Target, a transcriptional regulator: MGRNHEKLHNNLEEHRKASGYTQQDLSLAADVSRKSINAIENGIYIPSTVLALKIAKTLNCTVEELFELPNLKKH

Starting nanobody: EVQLVESGGGLVQPGGSLRLSCAASGYTVSDFVNGWYRQAPGKGREFVAAISIGGGTDYADSVKGRFTISRDNSKNTVYLQMNSLRAEDTAVYYCAAVKPFTPPPFYWGQGTQVTVSS

A model of the two together, with the target as the first chain:
């Protein structure tokens, strides 16, 4: 399926850096692997709903602040 | 009050071993993510190892196979076993703890010096 090849528009790196976290710091705070954080930021991995919620809670923001659908501007 | 107190640092020859301890108070180590960072002179603080709430471990590539993080819940203590030490492992080692799914801050110990020298 080609749908998993679309890049998720995401602001994770911006929110992480605004919180003063390295990727490793966020991985500890969100209790996930650093490789997962890196893959999400680079558009390689689309997080599960649970993982997206864990990251958003850790960064004190909403999932919608972190991740955007790429086609919202078509309309 | 959350407190972390490191111990076990010292001077060791290349190829030697040390075990660092991080005695925690004010929280239960199994409820937090615990880790070790290090800082060499003139360099930034660098990740070394972490142990998750579920017991899973993660390591920096530079220490994989040589260092082992563990915890002893009965002593409320986190350990870093360091084997095959090299000169580049010389640094101040800090233990760290964070309650997952919460915004900052991380909790940090005061650090313990590890020096690997001939």
């Amino acid at each position: 399926m080609g749908r998993n090849h679309e890049k998720l528009h995401n602001n994770l790196e911006e929110h992480r850096k605004a919180s003063g976290y390295t990727q490793q710091d966020l991985s500890l705070a969100a209790d996930v692997s650093r490789k997962s954080i890196n893959a999400i930021e680079n558009g390689i991995y689309i997080p599960s709903t649970v993982l997206a919620l864990k990251i958003a809670k850790t960064l004190n923001c909403t999932v919608e602040e972190l991740f955007e659908l790429p086609n919202l501007k078509k309309h | 009050e959350v407190q972390l107190v490191e111990s076990g640092g010292g001077l060791v020859q290349p190829g030697g071993s040390l075990r660092l301890s991080c005695a925690a108070s004010g929280y239960t180590v199994s409820d937090f993510v615990n880790g070790w960072y290090r800082q060499a002179p003139g360099k930034g603080r660098e990740f070394v190892a972490a142990i998750s709430i579920g017991g899973g471990t993660d390591y920096a590539d530079s220490v994989k196979g040589r260092f082992t993080i563990s915890r002893d819940n009965s002593k409320n203590t986190v350990y870093l076993q360091m084997n095959s030490l090299r000169a580049e492992d010389t640094a101040v080692y800090y233990c760290a703890a964070v309650k997952p799914f919460t915004p900052p801050p991380f909790y940090w110990g005061q650090g313990t010096q590890v020096t690997v020298s001939s």

Numbering runs sequentially along each chain, without an antibody scheme. The site is largely helical. The target's Leu28 lies among binder residues Val33, Tyr37, Phe47, Ala50, Val98 and Phe106, while the binder's CDR3 loop reaches target Tyr21, Ala29, Lys54, Lys57 and Asn60. Every structure and binding outcome here is a prediction from a modelled interface, not a measurement.

Each step mutates the parent, the best design so far.

## Step 1: CDR2 and CDR3

In p.Asp58Glu + p.Pro100Gly + p.Phe106Ala, the main contact replaced is Phe106, which rests on target Tyr21, Asp25 and Leu28. Asp58 only grazes target Gln24 and Arg34, and Pro100 target Ala29 and Asp31. Predicted affinity falls, and no reliable pose emerges. Losing the aromatic ring is a plausible cause, though the mutations cannot be separated.

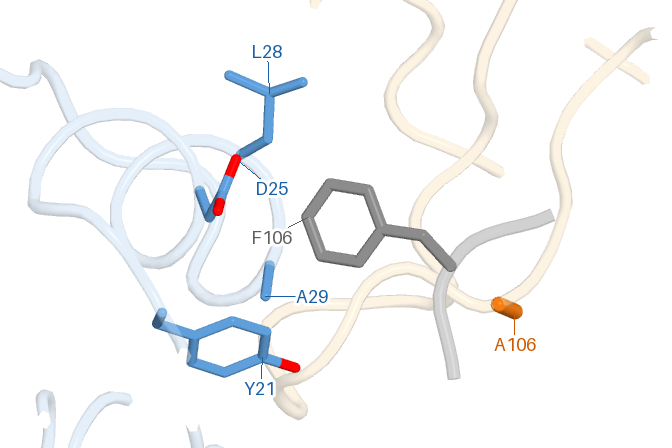
Close-up of p.Phe106Ala laid onto the parent's pose, with the old side chain gray, the new one orange, and target Tyr21, Asp25, Leu28 and Ala29 blue. Dashes in these pictures mark polar contacts in a single prediction; the text follows the consensus of the predictions, so the two can differ.

## Step 2: position 99

p.Lys99Arg changes a CDR3 residue that brushes target Ala29. Predicted affinity holds steady. Arginine finds no lasting partner, so this charge-preserving swap probably sits outside the working interface.

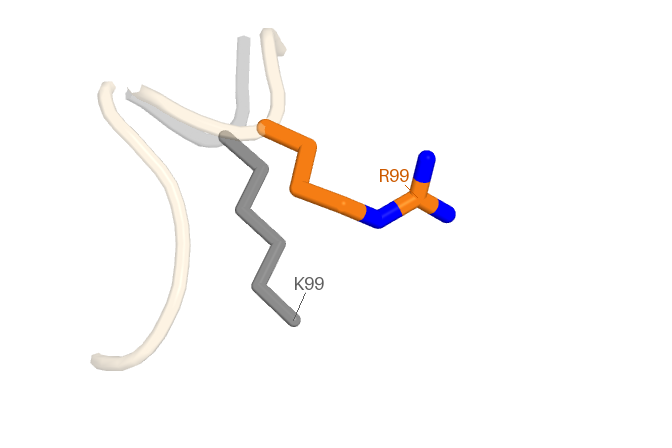
p.Lys99Arg, with no target residue close enough to draw.

## Step 3: position 98

p.Val98Arg replaces a CDR3 valine lying against target Leu28 and Ala29. It is expected to hurt, and the model cannot place the binder confidently. A long, charged side chain probably suits this tight, nonpolar spot poorly.

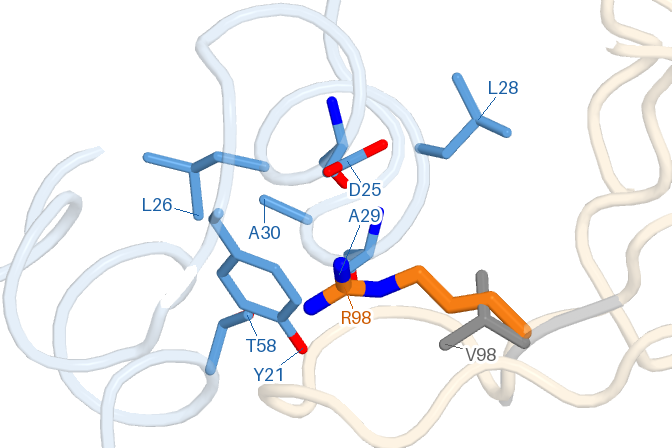
p.Val98Arg laid onto the parent's pose, near target Leu28 and Ala29.

## Step 4: along CDR3

p.Pro100Gln + p.Pro103Leu + p.Phe106Leu alters lightly engaged Pro100, Pro103 against target Asn60, and the ring on target Tyr21, Asp25 and Leu28. The result is a predicted loss, with no dependable pose. Removing two prolines may loosen the loop, and leucine may cover less surface than phenylalanine.

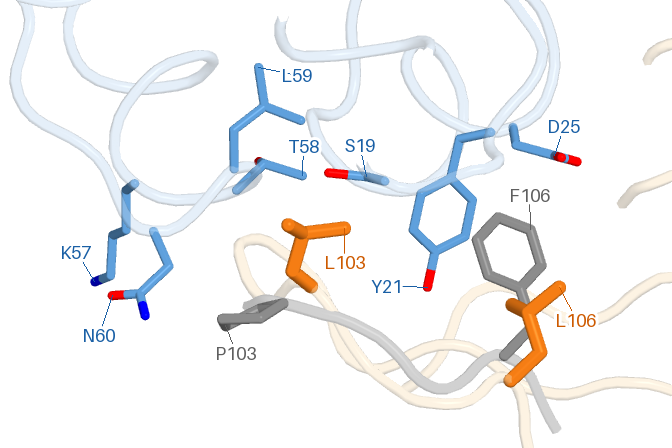
p.Pro103Leu + p.Phe106Leu, with target Tyr21, Asp25 and Asn60.

## Step 5: position 106

p.Phe106Arg alone replaces the ring on target Tyr21, Asp25 and Leu28. By the model, this variant is less likely to bind, and its placement is uncertain. Arginine could in principle pair with Asp25, but all three variants lacking Phe106 fare worse, suggesting that aromatic packing matters more.

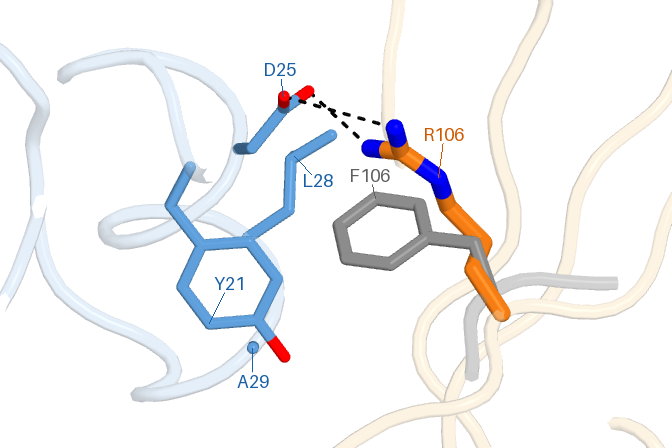
p.Phe106Arg beside target Tyr21, Asp25, Leu28 and Ala29.

## Step 6: position 53

p.Ile53Thr changes a CDR2 residue that skims target Asp31. Predicted affinity rises, and this becomes the parent. Threonine touches Asp31 just as lightly, so the contacts do not explain the gain; a smaller, polar group may simply be more comfortable near a carboxylate.

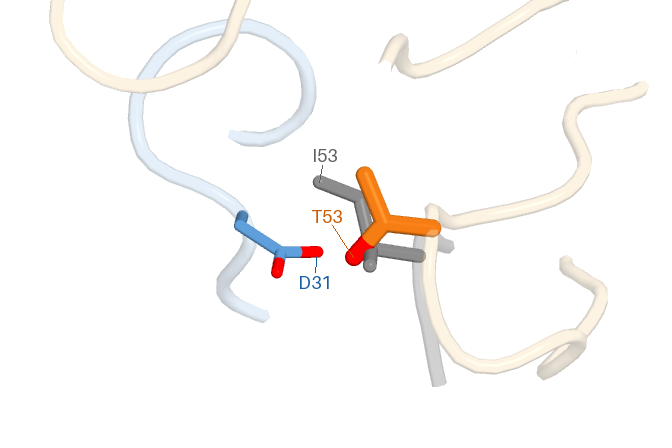
p.Ile53Thr next to target Asp31.

## Step 7: position 102

p.Thr102Ser removes a methyl group from a CDR3 residue in faint contact with target Tyr21, Ala29 and Thr58. The mutation is expected to hurt. Serine keeps only the touch on Thr58. The methyl may fill a small gap or steady the loop.

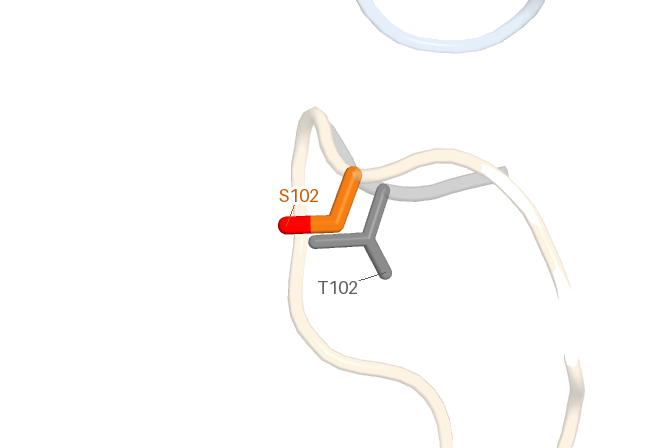
p.Thr102Ser, with no target residue near enough to show.

## Step 8: position 101

p.Phe101Ser replaces a CDR3 residue that packs against target Ala30, Asp31, Lys54 and Lys57 and forms a backbone-to-backbone hydrogen bond with Ala29. Predicted affinity falls. The bond survives, but of that packing only Lys54 remains, and binder Phe106 settling against Ala29 does not compensate. The ring probably matters because it covers the lysines' nonpolar stems.

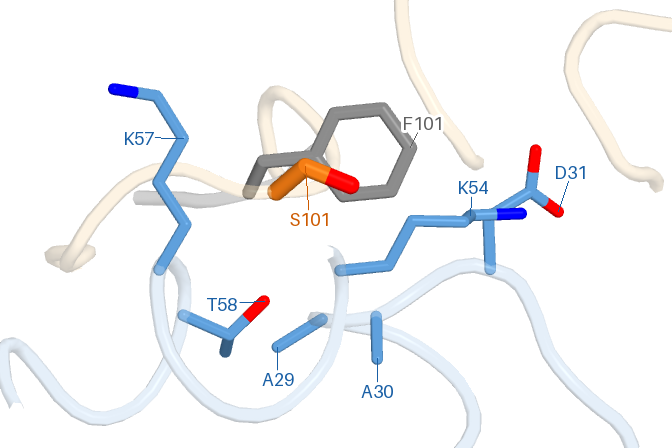
p.Phe101Ser with target Ala29, Ala30, Asp31, Lys54 and Lys57.

## Step 9: position 33

p.Val33Trp enlarges a CDR1 residue resting on target Leu28. A large predicted loss follows, with no trustworthy pose. Leu28 is already closely surrounded by the binder, so tryptophan probably has no room.

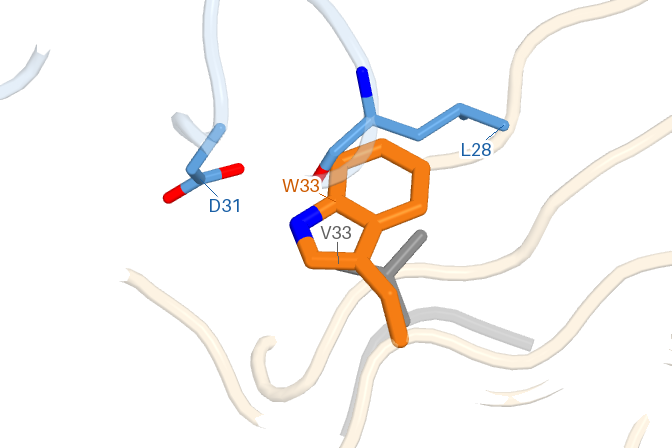
p.Val33Trp beside target Leu28 and Asp31.

## Step 10: position 103

p.Pro103Gly removes the CDR3 proline lying on target Asn60. The model makes this variant less likely to bind. Glycine loses that contact and only grazes target Tyr21 and Thr58. As in step 4, giving up proline may cost both fit and rigidity.

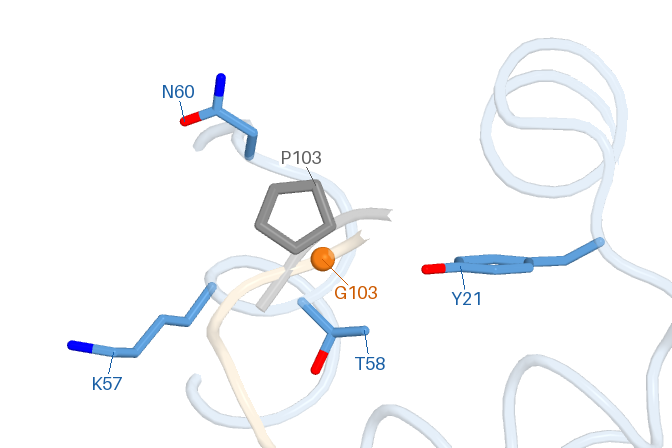
p.Pro103Gly with target Tyr21, Lys57, Thr58 and Asn60.

## Step 11: position 52

p.Ser52Tyr enlarges a CDR2 residue that just reaches target Asp31. Predicted affinity rises sharply, giving a new parent. Tyrosine packs on Asp31 and hydrogen-bonds to target Gln24 and Ser27. Binder Thr53 now also packs on Asp31 and bonds to it through its backbone. The ring apparently spans a gap that serine cannot, delivering its hydroxyl to polar partners.

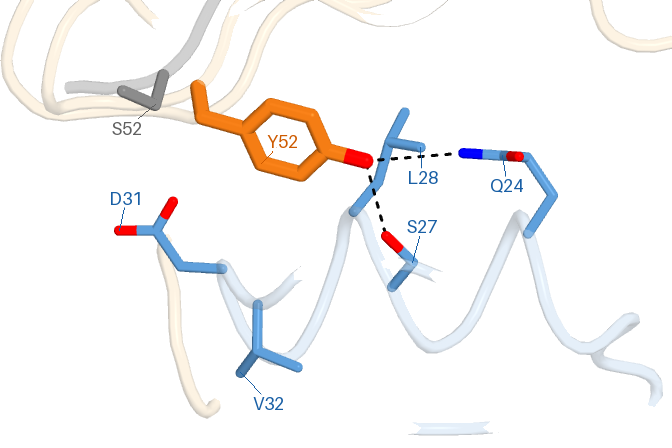
p.Ser52Tyr with target Gln24, Ser27, Leu28 and Asp31.

## Step 12: positions 50, 52 and 101

p.Ala50Leu + p.Tyr52Lys + p.Phe101Asp changes the alanine on target Leu28, the tyrosine bonded to target Gln24 and Ser27, and the ring against target Lys54 and Lys57. Together they are expected to hurt badly, and the pose becomes unreliable. Crowding at Leu28 or the loss of either ring could be responsible; placing an acid near the lysines does not rescue the design.

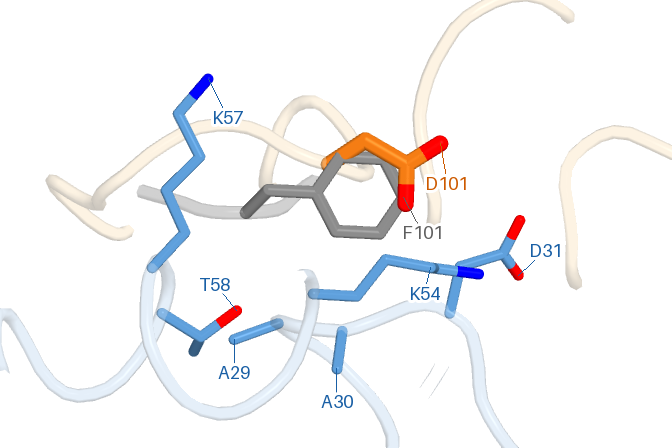
p.Phe101Asp with target Ala30, Asp31, Lys54 and Lys57.

## Step 13: position 58

p.Asp58Glu lengthens a CDR2 acid that now hydrogen-bonds to target Gln24. Predicted affinity is essentially unchanged, so the parent stays. Glutamate keeps that bond, packs on target Ser33 and bonds to the backbone of target Arg34. Its greater flexibility may offset these extra contacts.

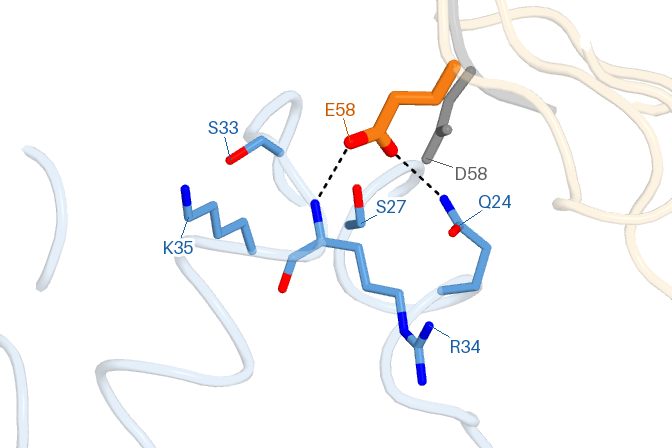
p.Asp58Glu with target Gln24, Ser33 and Arg34.

## Step 14: positions 54, 58 and 101

p.Gly54Arg + p.Asp58Glu + p.Phe101Tyr changes a CDR2 glycine with no stable contact, the acid bonded to target Gln24, and the ring on target Ala30, Asp31, Lys54 and Lys57. This is a predicted gain, and all three are carried forward.

Arg54 finds no steady partner, and Glu58 repeats its step 13 contacts. Tyr101 keeps the backbone bond and most of the packing, gives up Asp31, and adds a hydrogen bond to target Lys54. Binder Tyr52 also packs on target Ser27. Since Glu58 alone is neutral, the bond to Lys54 is an attractive explanation, but neither Tyr101 nor Arg54 is tested alone.

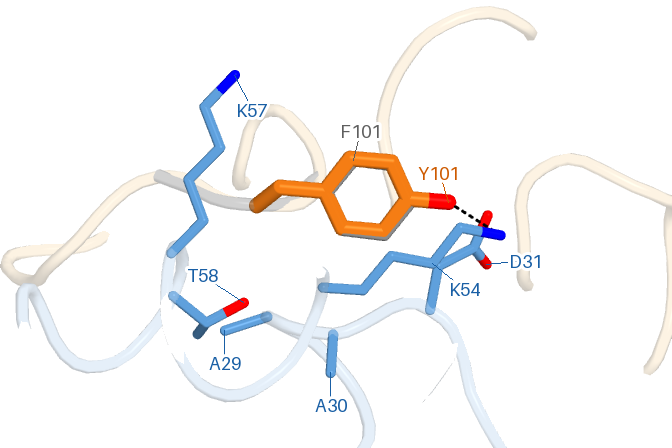
p.Phe101Tyr with target Ala29, Ala30, Lys54 and Lys57.

## Step 15: position 105

p.Pro105Gly replaces a CDR3 proline with no persistent target contact. Predicted affinity stays about level, and the parent is kept. Glycine brushes target Tyr21, while binder Pro104 stops packing on Tyr21 and binder Tyr52 on target Ser27. This proline seems more dispensable than Pro103.

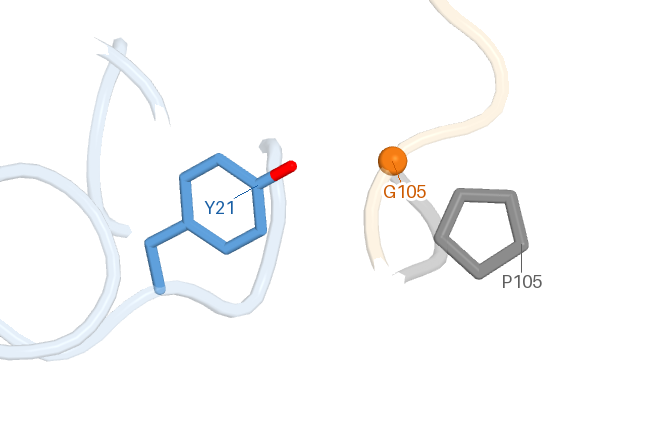
p.Pro105Gly near target Tyr21.

## Step 16: position 32

p.Phe32Trp enlarges a CDR1 ring that has no regular partner on the target. The model sees neither gain nor loss, and the mutation is not kept. Tryptophan also stays clear of the target, which probably explains why its bulk is tolerated here and not at position 33.

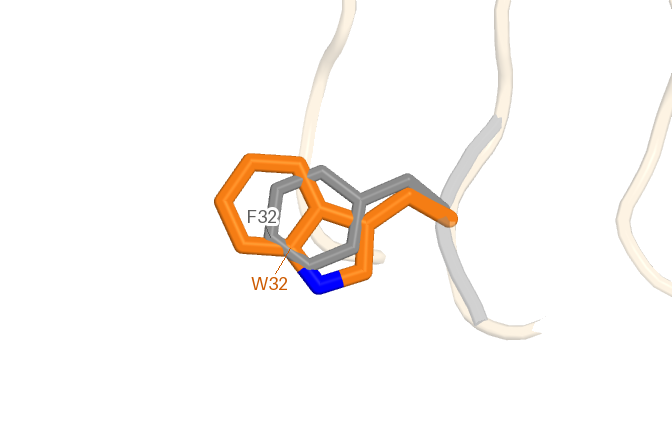
p.Phe32Trp, with no target residue within drawing range.

## The best design and the target's preferences

The best design comes from step 14 and carries p.Ser52Tyr + p.Ile53Thr + p.Gly54Arg + p.Asp58Glu + p.Phe101Tyr. Its modelled interface is confident, and its predicted affinity is far above the start's.

Final sequence: EVQLVESGGGLVQPGGSLRLSCAASGYTVSDFVNGWYRQAPGKGREFVAAIYTRGGTEYADSVKGRFTISRDNSKNTVYLQMNSLRAEDTAVYYCAAVKPYTPPPFYWGQGTQVTVSS

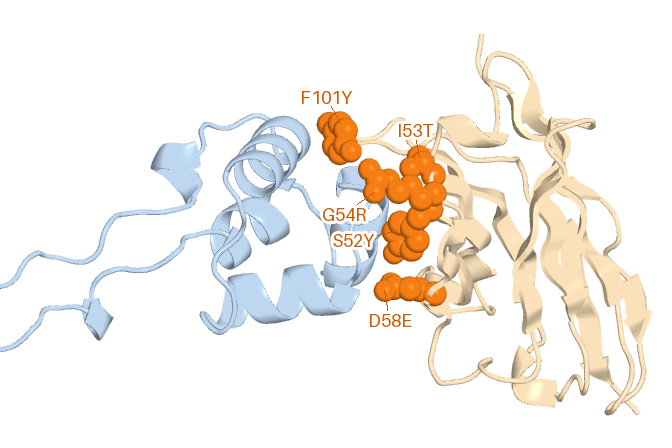
The whole final complex, target pale blue and binder pale orange, with side chains that differ from the start as orange spheres.

The predictions favor a snug nonpolar cradle for target Leu28, with compact binder residues at 33, 50 and 98 and phenylalanine at 106. Framework Tyr37 and Phe47 complete it, though neither is varied. In CDR3 they favor an aromatic ring at 101 against target Lys54 and Lys57, threonine at 102 and proline at 103.

At the polar rim, they favor binder Tyr52 reaching target Gln24 and Ser27, the largest predicted gain from one mutation, and Thr53 beside target Asp31. Either acid serves at binder position 58, and positions 32, 99 and 105 tolerate the changes tried. They argue against crowding Leu28, placing charge in its cradle, or trading the interface's aromatic rings for small or charged side chains.